Sequence edits to a minibinder against a Pacearchaeota Nudix hydrolase domain

The target was a Nudix hydrolase domain-containing protein from Candidatus Pacearchaeota: MECKIKESKKISAGLLMYRIISKKLEVFLAHPGGLYYTKRNRGLWGIPKGEIDGQGIFQTAIREFNEETGIKVSEKKEDYIYLGTVKQKSGKIVYAWAFEKDFNGKIKSNTCSVEWPPKSGKKLEIPEVDKAEFFDEEEAREIIIPEQFEFIERLKEKLKI

The starting binder had 89 residues: MTKYEQARETLDEFLDGIKDDPKIVKQLSVVYIFIAELEAGILTLDQQEEYADYVIDLLKLAYKLHKNAKLEHVEKLEELFKEIIKENQ

Co-folded model of the target and the binder:
């Protein structure tokens, strides 16, 4: 898949994987791949997600999570908590579902390719996600795309915590 | 602060304005690669000029597609690259 500069689609779907450790909620967030931001991590992390592509919105969330993390998840909608949508500053609408799963391994992300040098035919592979970690609420608030923090608040309401 | 450090910082600021679109941020990784190659001194003068034009065109396209991007960052990067290339002549 090539990385190309073009207009993003307005709708994405993703999954919020969470765990409860010592009675505290932790959420699994992804950092986008690429070279950049050695002194900035704030507002870059988000749930693993991707743009819809003709599949159903829930099926998109499942596929993109597996492609970006290598973590296999249930395909049964009843195993998930629906978190609704948020609208990011770009105007993108993100649908999210949550599920409980602990994970201590390494992610394995798909890549997109970019041509460099120009007109060389040479391709560089850039992972869609270069790291993903669990964060508690306070940590997540500092580094998550701000509008996505609403997913965490809604999850807490649904879990009654 | 070196011109290379200024270029990376300016690029960081440009990308901060569009950070909720991670696809475009990933695609602009080539601009960081170009800065590193300039700093390493591994490009011919013709390559420096060609690659600078290419990356500036990419940044202008990103600016046109993303309303939170700022043209002033693109203009500063273009100026920095011209100064670096002139110093390498």
């Amino acid at each position: 898949m090539e990385c190309k500069i073009k207009e993003s689609k307005k709708i994405s779907a993703g999954l919020l994987m969470y765990r409860i450790i010592s009675k505290k909620l932790e959420v699994f967030l992804a950092h986008p791949g690429g070279l950049y931001y050695t002194k900035r991590n704030r507002g870059l992390w988000g749930i693993p997600k991707g743009e819809i592509d003709g599949q159903g919105i829930f099926q998109t969330a499942i596929r993109e999570f597996n492609e970006e993390t290598g973590i296999k998840v249930s395909e049964k909608k009843e195993d998930y908590i629906y978190l609704g949508t948020v609208k990011q500053k770009s105007g993108k609408i993100v649908y999210a579902w949550a599920f409980e799963k602990d994970f201590n391994g390494k992610i394995k992300s798909n890549t997109c390719s970019v041509e460099w040098p120009p007109k060389s035919g040479k391709k560089l592979e850039i992972p869609e996600v270069d790291k993903a970690e669990f964060f508690d609420e306070e940590e997540a608030r500092e580094i998550i795309i701000p509008e996505q923090f609403e997913f965490i608040e809604r999850l807490k309401e649904k879990l009654k915590i | 602060m070196t011109k290379y450090e200024q270029a990376r910082e300016t690029l960081d600021e440009f990308l901060d304005g569009i950070k909720d679109d991670p696809k475009i941020v990933k695609q602009l990784s080539v601009v960081y690669i170009f800065i590193a190659e300039l700093e390493a001194g591994i490009l011919t003068l013709d390559q420096q000029e060609e690659y600078a034009d290419y990356v500036i065109d990419l940044l202008k396209l990103a600016y046109k597609l993303h309303k939170n991007a700022k043209l002033e960052h693109v203009e500063k990067l273009e100026e920095l690259f011209k100064e670096i290339i002139k110093e390498n002549q």

In the starting complex, binder helices 2 and 3 packed against target I5 and W116, with further contacts at target L35 and Y36. The loop before helix 2 formed hydrogen bonds near target S90. All structures and binding outcomes below came from computation, not experiment. Each mutant was made from, and compared with, the best design so far (the parent). Residues belong to the binder unless labelled as the target's.

Mutant 1. Modeling suggested that L15Y raised affinity. In helix 1, L15 had made no steady contact, whereas Y15 packed against target Y36. Nearby, D12 gained a salt bridge to target R40 and D16 a hydrogen bond to target Y36, so closer engagement of the helix may explain the gain. This mutant became the parent.

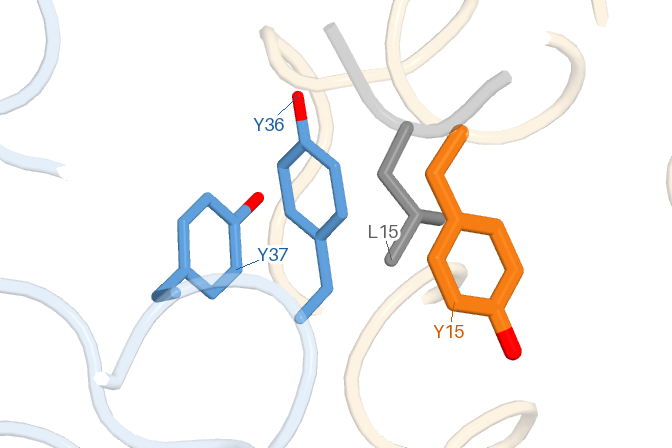
L15Y beside target Y36 and Y37, with the old side chain gray, the new one orange and target residues blue. In every panel, a dashed line is a polar contact in that particular model; a bond that most other predictions lack is treated as absent in the text.

Mutant 2. The computed effect of L61F on binding was neutral. Either side chain packed from helix 3 onto target I5. The pose shifted, trading helix 1 contacts at target Y36 for others at target Y37 and T38. The parent was kept.

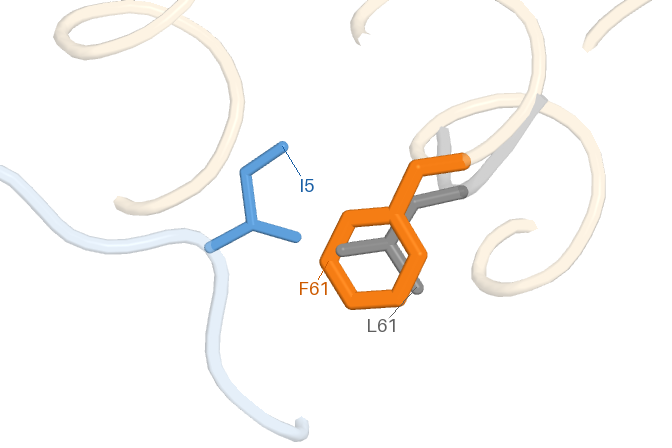
L61F with target I5.

Mutant 3. For Q27Y, L28K and L58W together, the predicted outcome was a large loss of binding. All three original residues, from helices 2 and 3, had touched target I5, and the mutant could not be placed with confidence. Two bulky rings and a charge may have overloaded this patch, but no single edit could be blamed. All were discarded.

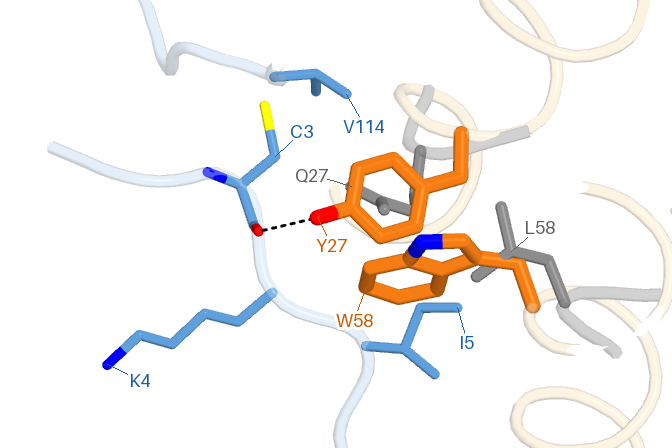
Q27Y and L58W with target C3, K4, I5 and V114.

Mutant 4. The binder bearing Y51R underperformed the parent in the model and was dropped. From helix 3, R51 touched target W116, P117 and P118 just as Y51 had, but a charged side chain probably suited these nonpolar rings less well. The D12 salt bridge to target R40 was also lost.

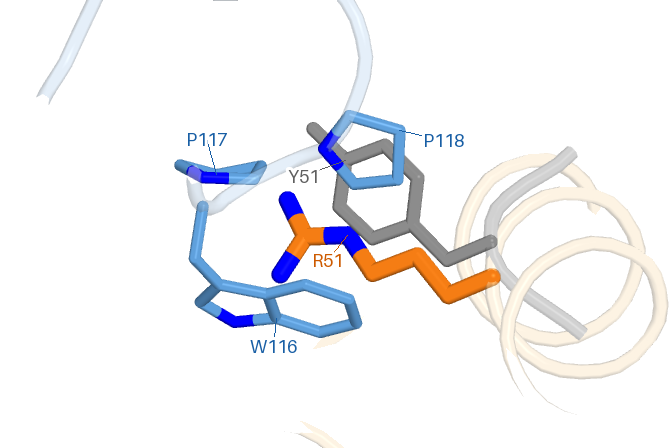
Y51R with target W116, P117 and P118.

Mutant 5. The P22T and S29D variant was expected to bind more tightly than the parent. In helix 2, T22 kept the contact with target Y37 and added target P32. S29 had packed against target L35, whereas D29 also reached target G34 and I126 and hydrogen-bonded to the target L35 backbone. A carboxylate suits the exposed amides at the start of a helix, a plausible benefit here, although the edits were not separated. Both were carried forward.

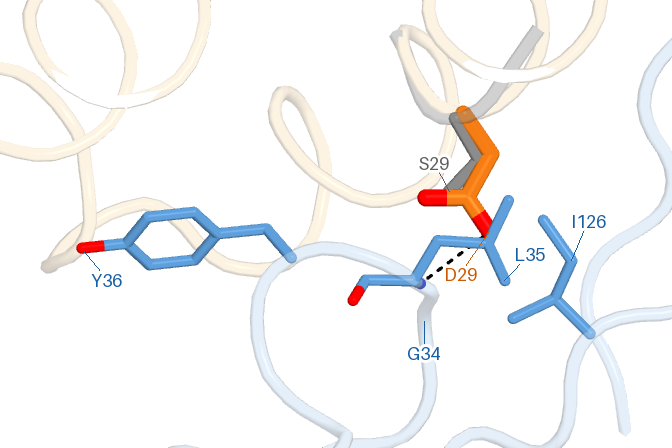
S29D with target G34, L35, Y36 and I126.

Mutant 6. Modeling indicated that the binder retained its affinity with D20F and E50F. In the loop, F20 exchanged hydrogen bonds to target Q88 and S90 for packing on target L44 and I145. In helix 3, F50 rested on target P118 and K119, which E50 had only grazed. New packing may have offset the lost polar bonds. Neither edit was kept.

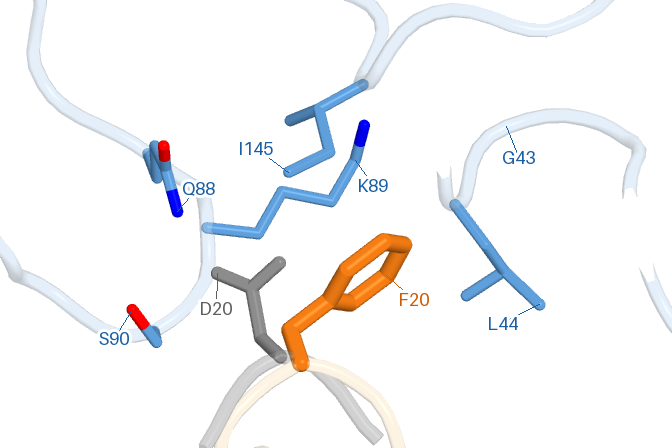
D20F with target L44, Q88, S90 and I145.

Mutant 7. A36D left computed binding essentially flat. Neither side chain at this helix 2 position made steady contact with the target, which probably explains the tolerance. The parent stood.

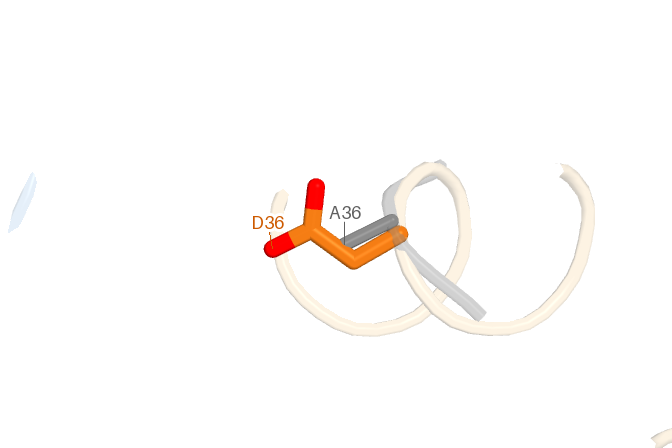
A36D, with no target residue close enough to be drawn.

Mutant 8. The predicted outcome of L61K was no real change in binding. K61 lost the contact with target C3 but still packed on target I5, perhaps through the nonpolar part of its side chain. The edit was not retained.

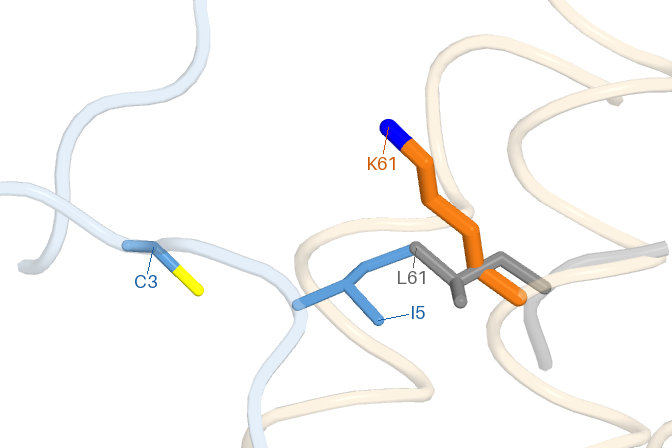
L61K with target C3 and I5.

Mutant 9. With K19M and L61V, the modelled binder performed like the parent, which was kept. In the loop, M19 preserved the packing on target Y36 and L44 and the hydrogen bond from its own backbone to target Y37, suggesting that the lysine charge was dispensable. V61 kept target I5 but lost target C3.

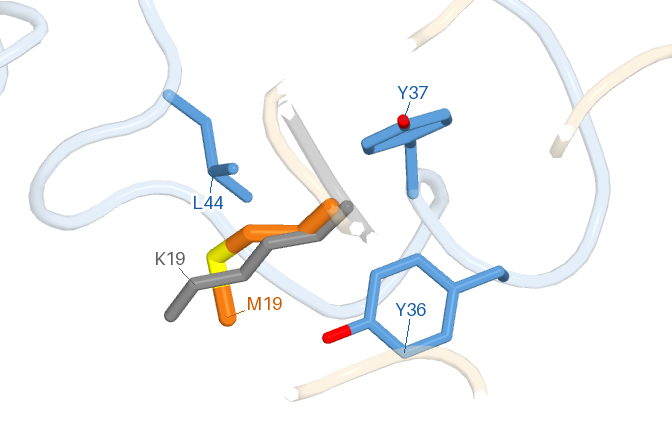
K19M with target Y36, Y37 and L44.

Mutant 10. The I24M and L58E variant was expected to bind about as tightly as the parent. Both positions, in helices 2 and 3, still packed on target I5, so this patch apparently tolerated a charge at position 58. K23 switched its salt bridge from target E51 to target E128. Neither edit was carried forward.

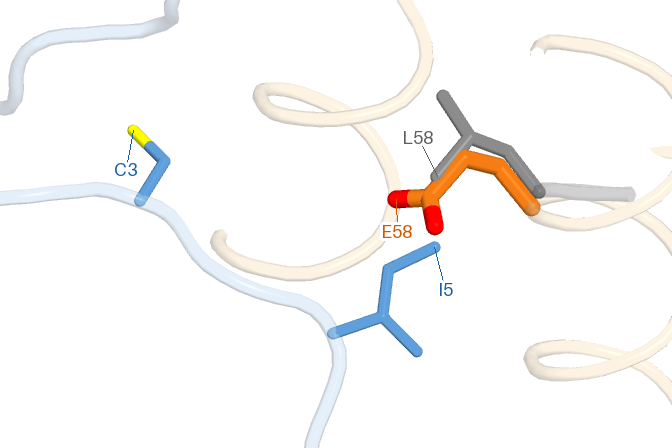
L58E with target C3 and I5.

Mutant 11. Modeling suggested that D29R, Y54K and A62L together sharply lowered affinity. R29 replaced the hydrogen bond to the target L35 backbone with bonds to the backbone of target G33 and P127. In helix 3, K54 lost the tyrosine's packing on target W116 and lay near the like charge of target K119, while L62 newly touched target I5. The pose shifted, breaking helix 1 contacts with target Y36 and R40. Either new positive charge could have contributed, and the mutant was discarded.

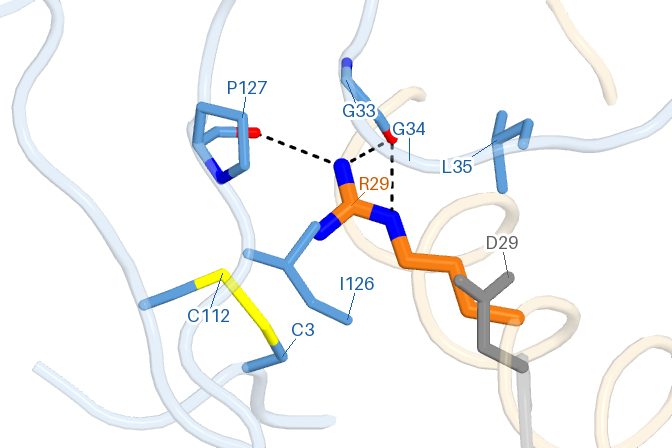
D29R with target G33, G34, L35, I126 and P127.

Mutant 12. The computed effect of D16W, K26L and L61V on binding was negative. W16 only brushed target Y36, to which D16 had hydrogen-bonded. In helix 2, L26 kept the lysine's packing but lost its hydrogen bonds to the backbone of target G33 and E128. V61 still touched target I5 and had been tolerated in mutant 9, so the lost polar bonds were the likelier cause. The parent was retained.

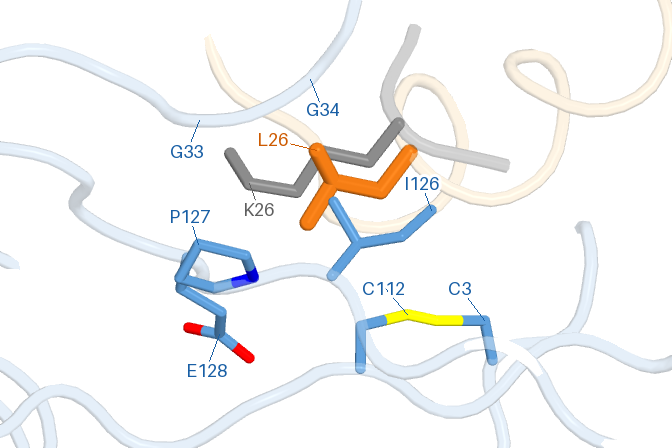
K26L with target G33, C112, I126 and E128.

Mutant 13. Q27K produced no appreciable change in predicted binding. K27 kept the packing on target K4 and I5, exchanged target V114 for target C3, and hydrogen-bonded to the target K4 backbone. These changes apparently balanced, and the edit was not adopted.

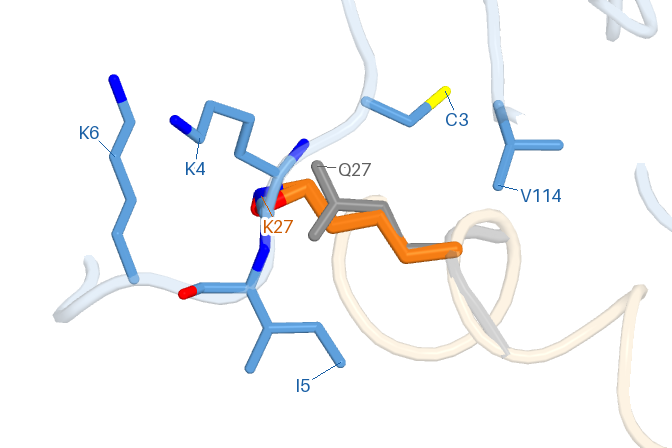
Q27K with target C3, K4, I5 and V114.

Mutant 14. The binder bearing Y15L, K23S and L65Y outperformed the parent in the model. The restored L15 now packed on target Y36, so that contact did not require a ring in this background. In helix 2, S23 gave up the salt bridge to target E51. In helix 3, Y65 packed on target I5 and E7, whereas L65 had touched target K6 and E7. Better cover of target I5 may have helped, but no edit was isolated. This mutant became the parent.

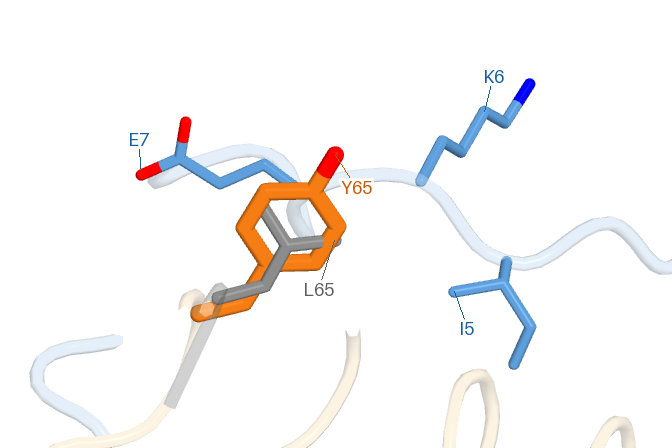
L65Y with target I5, K6 and E7.

Mutant 15. The L15I and E50Q variant was expected to match the parent in affinity. I15 packed on target Y36 as leucine had, and Q50, like E50, only skimmed target K119. Both edits were conservative at the interface, and neither was kept.

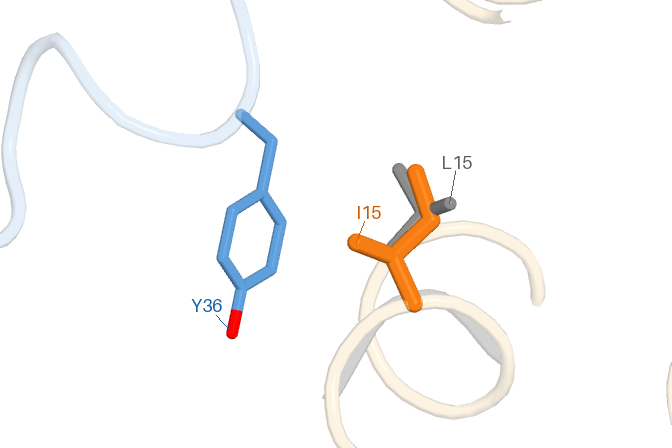
L15I with target Y36.

Mutant 16. Modeling suggested that affinity held steady with S23G and E50R. S23 had made only marginal contact with target S8 and E51, and E50 with target K119. Neither replacement made steady contact, so little seemed to depend on these side chains. The parent stood.

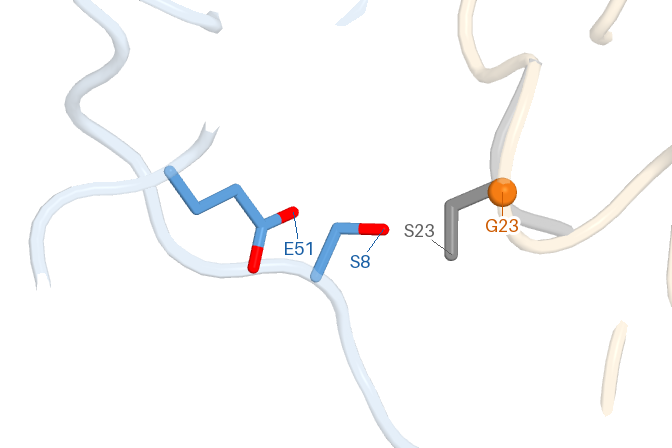
S23G with target S8 and E51.

Mutant 17. Computed binding was level with the parent for Y51L and L61I. L51 kept target W116 and P118 but lost target P117, while I61 moved from target I5 to target C3. Together with mutant 4, this suggested that position 51 needed nonpolar character more than a ring. Neither edit was adopted.

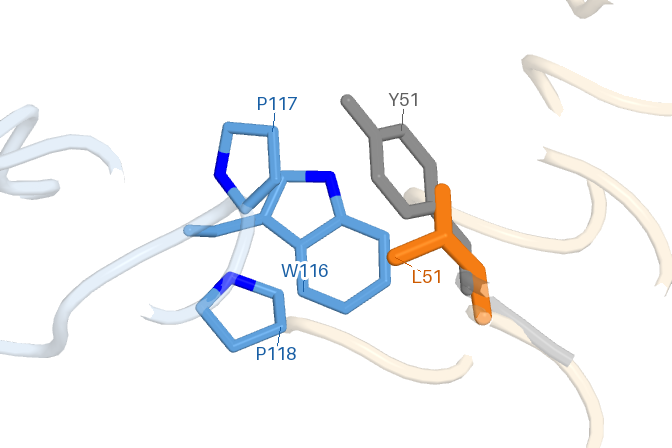
Y51L with target W116, P117 and P118.

Mutant 14 was the best design overall. It differed from the start by P22T, K23S, S29D and L65Y, had a confidently modelled interface, and was predicted to bind far better than the starting binder: MTKYEQARETLDEFLDGIKDDTSIVKQLDVVYIFIAELEAGILTLDQQEEYADYVIDLLKLAYKYHKNAKLEHVEKLEELFKEIIKENQ

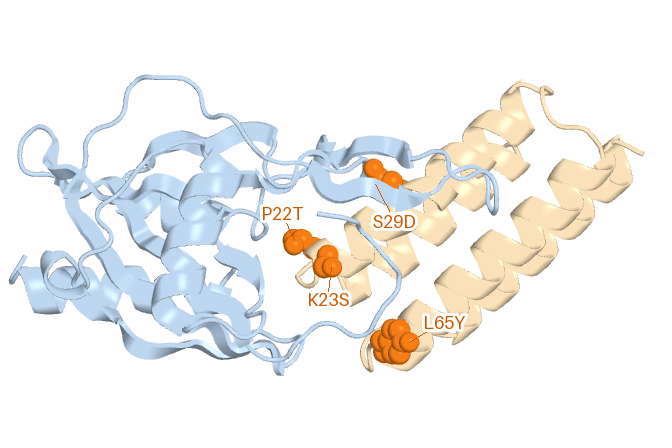
The final complex, with the target pale blue, the binder pale orange and side chains that differ from the start as orange spheres.

For this target, the predictions favor nonpolar and aromatic cover of two patches. Target W116 and its neighbouring prolines were enclosed by V30, I33, F34, Y51, Y54 and V55, with a hydrogen bond from E37. Target I5 was covered by Q27, L28, L58, L61 and Y65. Between these patches and target Y36, the favored design placed aspartate at position 29 and lysine at position 26 to bond with the target backbone, and threonine at position 22 against target P32 and Y37. Around target Y36, it paired a hydrophobic residue at position 15 with D16, while D12 formed a salt bridge to target R40. Positions 36, 50 and 61 were permissive.

The predictions argue against arginine at position 51. They also disfavor, on evidence from combined edits only, positive charges at positions 29 and 54, nonpolar replacements for D16 and K26, and crowding target I5 with large rings at positions 27 and 58 alongside a lysine at position 28.